Nanobody design against Actinopolyspora ketohydroxyglutarate aldolase

The target is ketohydroxyglutarate aldolase from Actinopolyspora, possibly a single domain of it: MSDRIVVTLDDEGAADIASVSEELRRTGMHVDQVLEELGVITGSLGQADFAGLRGIRGIASVDTEETFGIP

The starting nanobody, numbered sequentially along the chain: EVQLVESGGGLVQPGGSLRLSCAASGFNGDIKIMAWFRQAPGKEREFVAESRPGRPIKYGASVVGRFTMSRDDSKNTVYLQMNSLRAEDTAVYYCAALIRFPNGANSLYWGQGTLVTVSS

Predicted complex (target, then binder):
Amino acid sequence: MSDRIVVTLDDEGAADIASVSEELRRTGMHVDQVLEELGVITGSLGQADFAGLRGIRGIASVDTEETFGIP
Amino acid sequence: EVQLVESGGGLVQPGGSLRLSCAASGFNGDIKIMAWFRQAPGKEREFVAESRPGRPIKYGASVVGRFTMSRDDSKNTVYLQMNSLRAEDTAVYYCAALIRFPNGANSLYWGQGTLVTVSS
Repeated sequence: MSDRIVVTLDDEGAADIASVSEELRRTGMHVDQVLEELGVITGSLGQADFAGLRGIRGIASVDTEETFGIP
Repeated sequence: EVQLVESGGGLVQPGGSLRLSCAASGFNGDIKIMAWFRQAPGKEREFVAESRPGRPIKYGASVVGRFTMSRDDSKNTVYLQMNSLRAEDTAVYYCAALIRFPNGANSLYWGQGTLVTVSS
């Protein structure tokens, strides 16, 4: 049901979150929140795909909410 | 389903205190980050505090020295003790959690928010 995605950053990405955020947008992601203190960027996949997002330097993980937490 | 439930908000006079709670439930995974944010009407969401296991609590500049965050891992609950409250602290306070599930995936969850009003 959710089209939300959560992007977590490694140390390199967290140190330059503005650049990572811009590259995510350029790749087609609709960036909703940049949570600098947490090293997390949220939004929706938009025109991007997971392989494209995961290939960006500084990305530790890219996941959808539907992948987790359901008993 | 994952749930974050905030409580403890209310009306308080300047200089007063409140204690907020956020309880996380409905998951089989590890909480990597618990955090408090706040949003006042017409303003952007503001970072308040974050807890990472094994790390010192990190605070936003506007609340350092007045707010104290604590964690009860046995209950998956965090608390925010707010002292010396000011009118500028008026906001809806949100709990956030980054949870890592057994398959390695990370997901971010938000609570519904609890309103804190500081008014003379």

All structures and changes in binding described here come from prediction, not measurement.

Trial 1 applies Asn103Leu/Tyr109Thr to the starting design, the first template, and gives a predicted loss. Both CDR3 residues originally graze target Phe68, and Tyr109 also brushes target Gly69. Afterwards Leu103 has no steady partner and Thr109 only just reaches target Glu66. Such faint contacts do little to explain the loss, and neither replacement can be singled out.

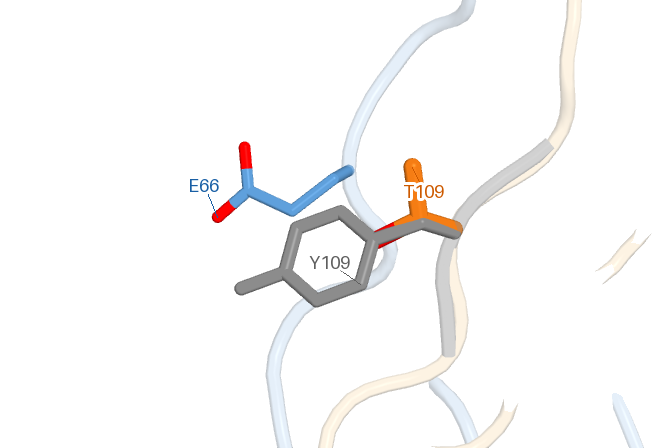
Tyr109Thr near target Glu66, with the old binder laid onto the new pose, the old side chain in gray, the new one in orange and target residues in blue. In every panel, a dashed line is a polar contact in that particular model; the discussion ignores those that don't recur across predictions.

Trial 2, Leu108Phe, brings a predicted gain. Leucine at this CDR3 position rests against target Val6 alone, whereas phenylalanine reaches target Val6, Leu35, Leu38, Val40 and Thr42. The larger ring probably covers this mostly nonpolar patch more fully, outweighing the loss of a hydrogen bond from binder Arg52 to the backbone of target Glu37. Phe108 enters the template.

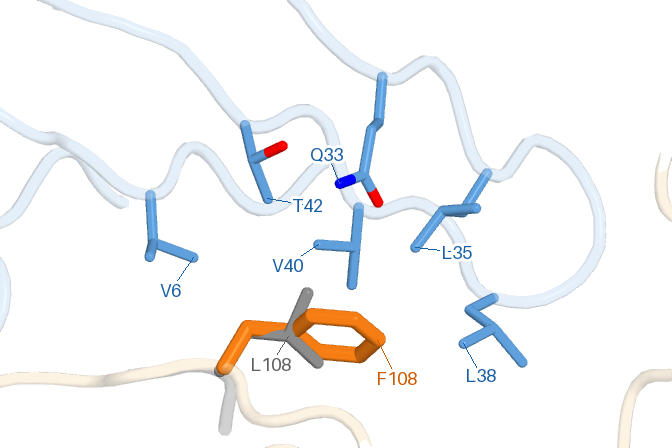
Leu108Phe among target Val6, Gln33, Leu35, Leu38, Val40 and Thr42.

In trial 3, Lys32Leu/Ser107Asn, the predicted effect is positive. Binder position 32, in CDR1, has no stable contact before or after. In CDR3, Ser107 only skims the target, while Asn107 hydrogen-bonds to the backbone of target Thr64 and Glu66 and lies against Glu65 and Glu66. An amide suits exposed loop backbone, making Asn107 the likelier contributor, though the pair does not isolate it. Both replacements are carried forward.

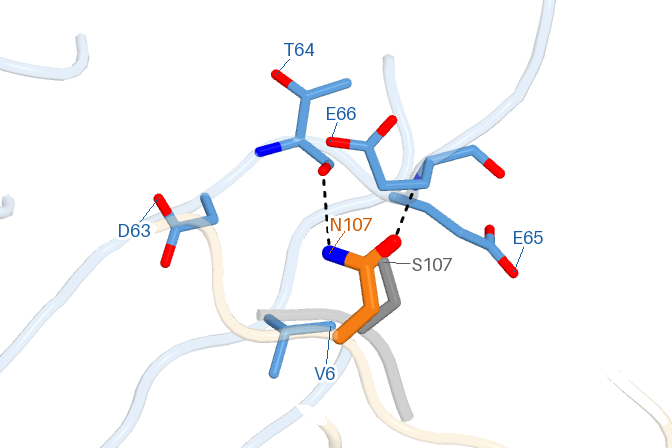
Ser107Asn beside target Val6 and the loop from Asp63 to Glu66.

Trial 4, Lys58Gln/Leu98Asn, produces a large predicted loss. In the template, CDR2 Lys58 hardly reaches target Glu37, while CDR3 Leu98 sits against target Thr8 and Val40. The variant cannot be placed reliably on the target, so its contacts are unknown. A polar amide may be a poor substitute for leucine on these strand residues, but the replacement at 58 could also contribute.

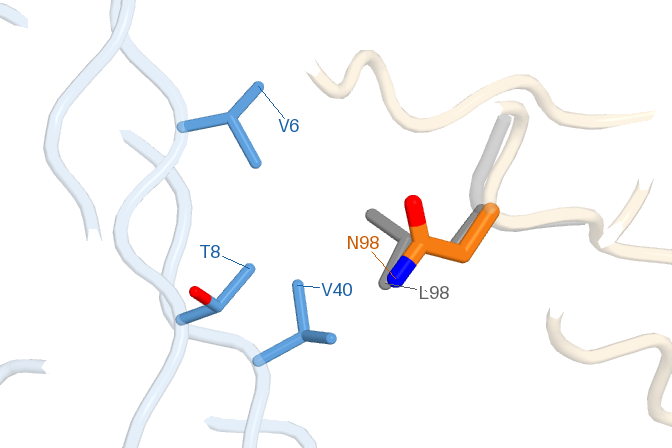
Leu98Asn near target Val6, Thr8 and Val40, with the variant laid onto the earlier design's pose.

Trial 5, Asn107Tyr/Phe108Leu, leaves predicted binding about level. Leu108 falls back to target Val6 alone, and binder Ala35 and Glu50 lose contact with target Leu38. Tyr107 trades asparagine's hydrogen bonds for packing against target Val6, Thr64, Glu65 and Phe68. Binder Asn103 and Ala105 also gain contact with target Phe68, and binder Asn106 with target Thr8. The added packing may offset what is given up, and the template stays as it is.

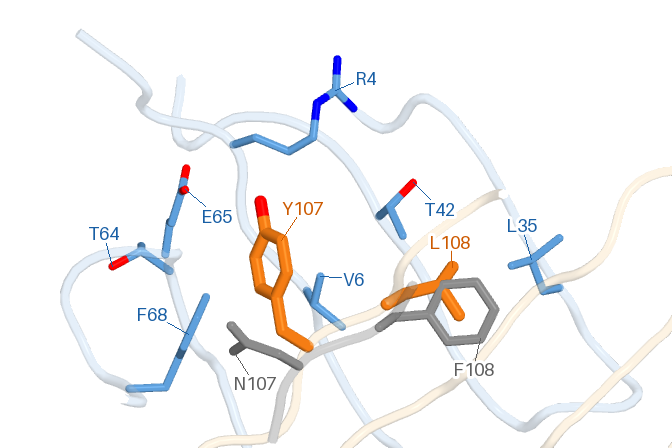
Asn107Tyr/Phe108Leu with target Val6, Leu35, Thr42, Thr64, Glu65 and Phe68.

Trial 6 makes Asn107Thr, and the predicted effect is negative. Threonine still touches target Glu65, but it loses the packing against Glu66 and both hydrogen bonds to the target loop's backbone. Its short, branched side chain probably cannot put a polar group where the amide sits, so being polar is not sufficient here.

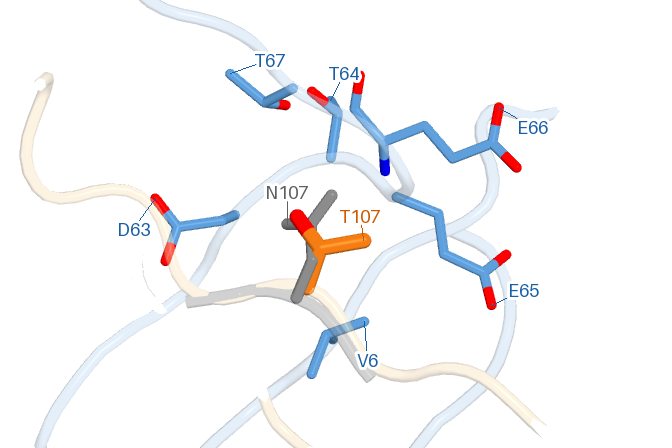
Asn107Thr beside target Val6 and the loop from Asp63 to Thr67.

Glu50Thr/Phe108Leu, in trial 7, comes out as a predicted loss. CDR2 Glu50 leans on target Leu38, which Thr50 merely grazes, and Leu108 only skims the patch that phenylalanine covers. Binder Trp110 loses its hold on target Gln33, and binder Asn107 its packing against target Glu66. A new salt bridge from binder Arg55 to target Asp11 apparently does not compensate. Shrinking two side chains around target Leu38 plausibly loosens the interface.

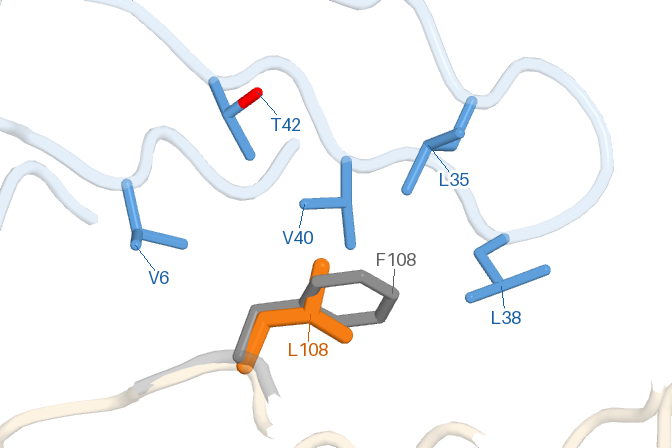
Phe108Leu among target Val6, Leu35, Leu38, Val40 and Thr42.

For trial 8, Arg52Tyr/Leu98Tyr, the predicted effect is strongly negative. In the template, CDR2 Arg52 hydrogen-bonds to the backbone of target Leu38, and Leu98 meets target Thr8 and Val40. The variant docks differently: Tyr52 touches target Val6 and bonds to the backbone of Thr64 and Glu66, while Tyr98 bonds to target Gln33 and lies against it, Leu35 and Thr42. The move suggests that the original arrangement does not accommodate one or both rings.

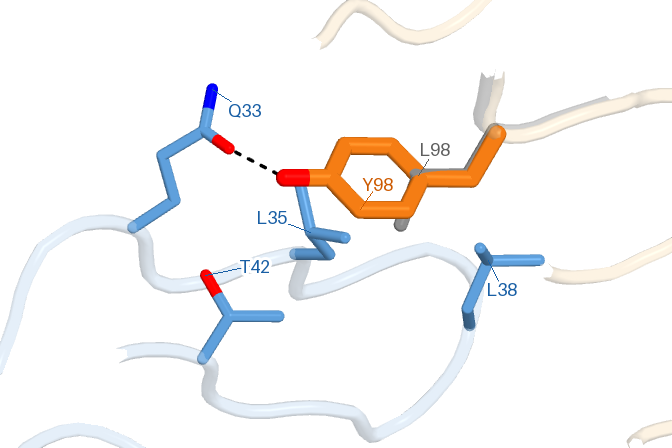
Leu98Tyr near target Gln33, Leu35, Leu38 and Thr42, with the old binder laid onto the new pose.

Trial 9 introduces Ile33Asn/Arg52Leu, with a large predicted loss. Both template residues engage target Leu38, CDR1 Ile33 through nonpolar packing and Arg52 through a hydrogen bond to its backbone. No dependable pose emerges for the variant. Asparagine is less suited to such packing and leucine's side chain cannot donate a hydrogen bond, so either replacement could weaken the hold on this target helix.

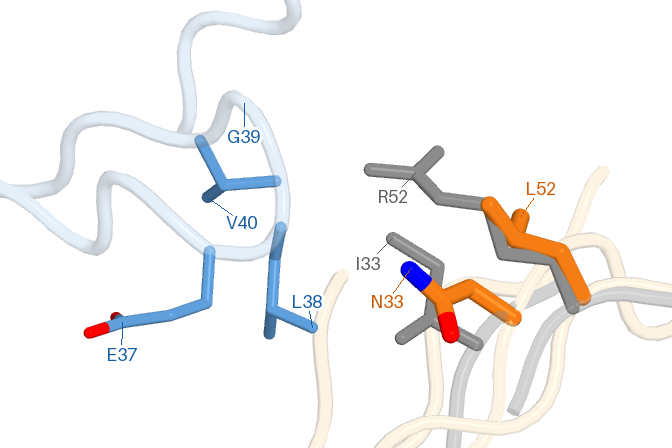
Ile33Asn/Arg52Leu near target Glu37, Leu38, Gly39 and Val40.

Trial 10, Ala105Asn/Asn107Arg, results in a large predicted loss. CDR3 position 105 stays against target Asp63, but Arg107 gives up the bonds to the target loop and only brushes Thr64, Glu66 and Phe68. Binder Leu98 also parts from target Val40, and binder Phe108 from target Thr42. Although the loop is acidic, arginine finds no salt bridge there, and the pair seems to disturb the neighboring nonpolar packing.

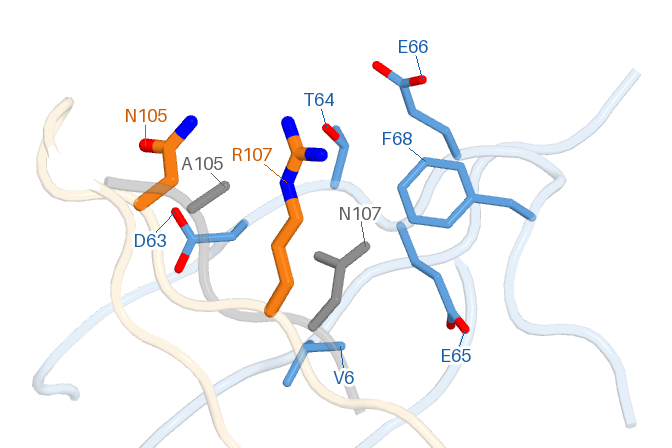
Ala105Asn/Asn107Arg with target Val6, Asp63, Thr64, Glu65, Glu66 and Phe68.

With Asn106Glu in trial 11, the predicted effect is strongly negative. Glutamate keeps both interactions of this CDR3 position, a hydrogen bond to target Ser61 and a backbone hydrogen bond to target Asp63. Elsewhere, binder Leu98 loses its packing against target Val40, as does binder Asn107 against target Glu66. The local bonds do not explain the result, though repulsion between the new carboxylate and target Asp63 might.

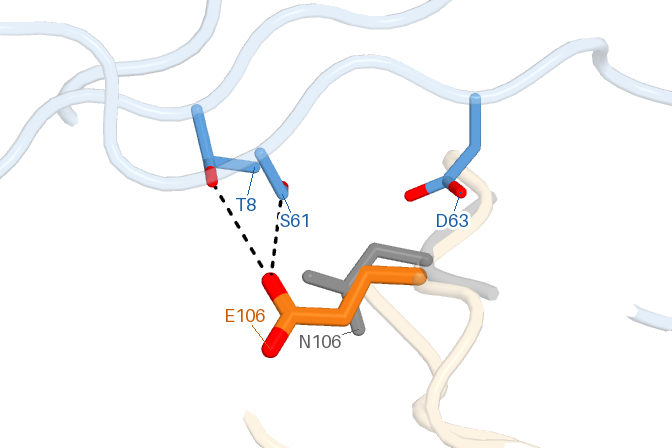
Asn106Glu beside target Thr8, Ser61 and Asp63.

Trial 12 combines Glu50Lys/Asn106His and shows a large predicted loss. Lys50 keeps contact with target Leu38, adds packing against target Glu37 and bonds to its backbone. His106 rests on target Asp63 but makes neither of asparagine's hydrogen bonds. Binder Arg52, Ala105 and Phe108 lose their links to target Leu38, Asp63 and Thr42, respectively. With disruption around both sites, the cause cannot be assigned to one replacement.

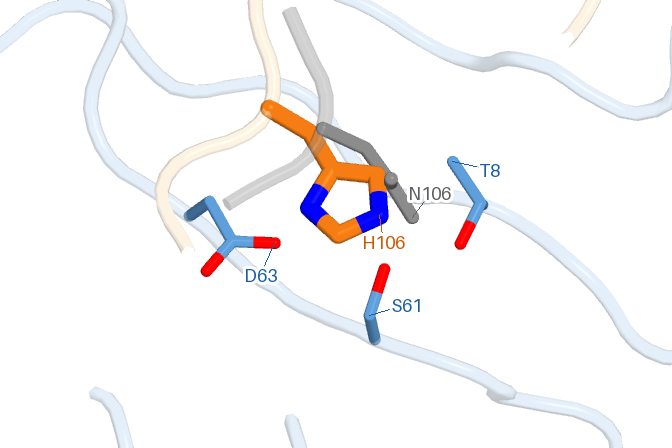
Asn106His beside target Thr8, Ser61 and Asp63.

Trial 13 is Asn106Thr, and the predicted loss is large. Threonine retains the hydrogen bond to target Ser61 but not the backbone bond to target Asp63. Its binder neighbors let go too, Ala105 of target Asp63 and Asn107 of target Glu66. Branching close to the main chain may shift this stretch of CDR3, and the bond to Ser61 alone appears unable to hold it.

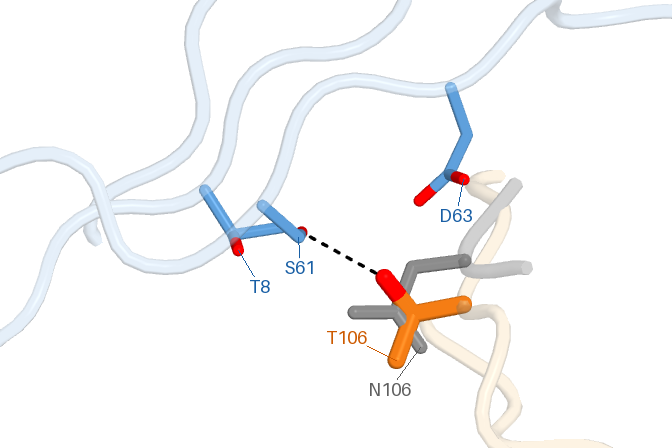
Asn106Thr beside target Thr8, Ser61 and Asp63.

Trial 14, Ala105Lys/Asn107Leu, yields a predicted gain. Lys105 keeps the contact with target Asp63 and adds a hydrogen bond to the backbone of target Thr64, and its positive charge may suit the acidic loop. Leu107 gives up asparagine's hydrogen bonds and lies along target Asp63, Thr64 and Glu65. Those bonds are therefore dispensable in this combination, although neither replacement can take the credit alone. Both join the template.

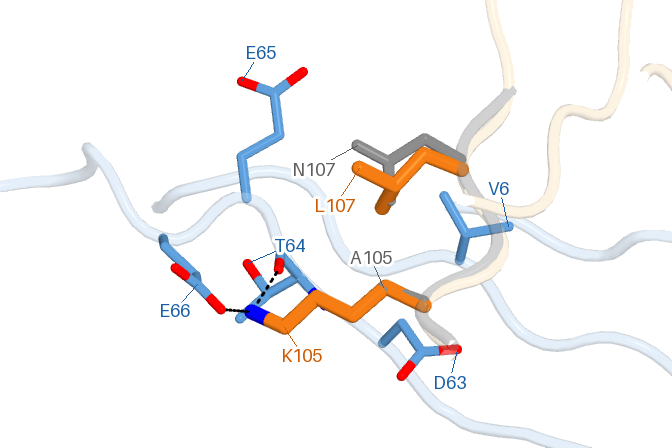
Ala105Lys/Asn107Leu with target Val6 and the loop from Asp63 to Glu66.

In trial 15, Lys58Arg/Leu107His has a strongly negative predicted effect. Lys58 only grazes target Glu37, and Arg58 has no lasting contact. His107 packs against target Glu65 and Glu66, leaving Asp63 and Thr64, and binder Lys105 loses its bond to the target Thr64 backbone. A poorer fit along the loop is the more visible explanation, but a contribution from Arg58 is not excluded.

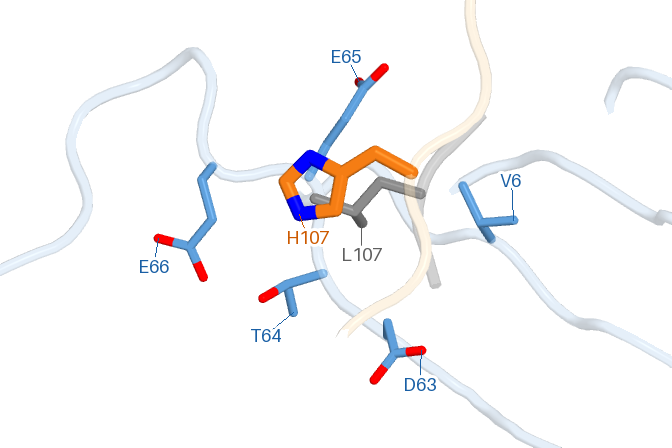
Leu107His beside target Val6 and the loop from Asp63 to Glu66.

Trial 16, Asn106Arg, is predicted to be roughly neutral. Arginine keeps the backbone hydrogen bond to target Asp63 and exchanges the bond to target Ser61 for packing against target Thr8. Its flexible chain may preserve the local backbone arrangement without bringing negative charge near the loop. The template keeps Asn106.

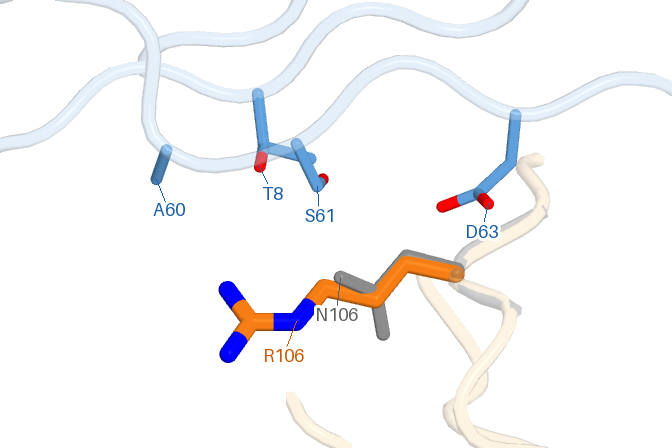
Asn106Arg beside target Thr8, Ala60, Ser61 and Asp63.

The best design overall is the template from trial 14, which carries Lys32Leu/Ala105Lys/Ser107Leu/Leu108Phe relative to the start. It shows a large predicted gain over the starting design, and its interface is modelled with confidence.

Its sequence is: EVQLVESGGGLVQPGGSLRLSCAASGFNGDILIMAWFRQAPGKEREFVAESRPGRPIKYGASVVGRFTMSRDDSKNTVYLQMNSLRAEDTAVYYCAALIRFPNGKNLFYWGQGTLVTVSS

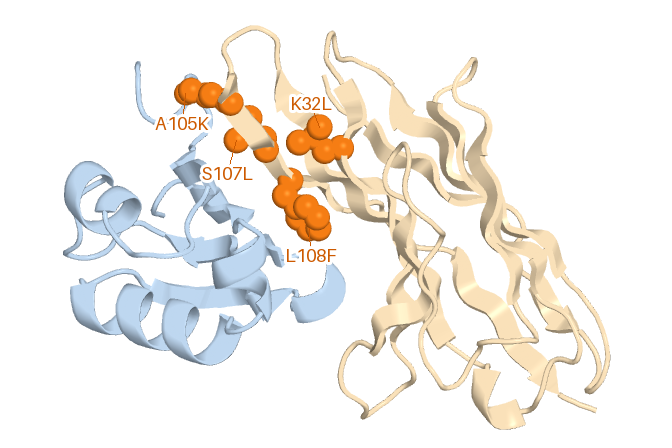
The whole final complex, with the target in pale blue, the binder in pale orange and the side chains that differ from the start as orange spheres.

The predictions favor a binder that covers the target's mostly nonpolar patch of Val6, Leu35, Leu38, Val40 and Thr42. An aromatic ring at binder position 108 has the clearest support, since phenylalanine there gives a predicted gain on its own. Binder Ile33, Ala35, Phe37 and Glu50 surround target Leu38, while binder Arg52 donates hydrogen bonds to the backbone of target Glu37 and Leu38. The binder's aliphatic Leu98 covers target Thr8 and Val40, and in its framework Phe47 meets target Glu37 and Trp110 meets target Gln33 and Leu35.

Along the target's acidic stretch from Asp63 to Glu66, the predictions favor binder Lys105 paired with Leu107, combining a positive hydrogen-bond donor with close packing. Between them, position 106 does best with a residue that keeps the backbone bond to target Asp63 without adding negative charge, as asparagine and arginine do. Binder Leu32 is carried along with no evidence of a benefit of its own.

The predictions argue directly against glutamate or threonine at binder position 106 and threonine at 107. Histidine at 106, arginine or histidine at 107, and the replacements tried at 33, 50, 52, 58, 98, 103 and 109 also accompany predicted losses, but only in pairs, so their individual costs remain uncertain.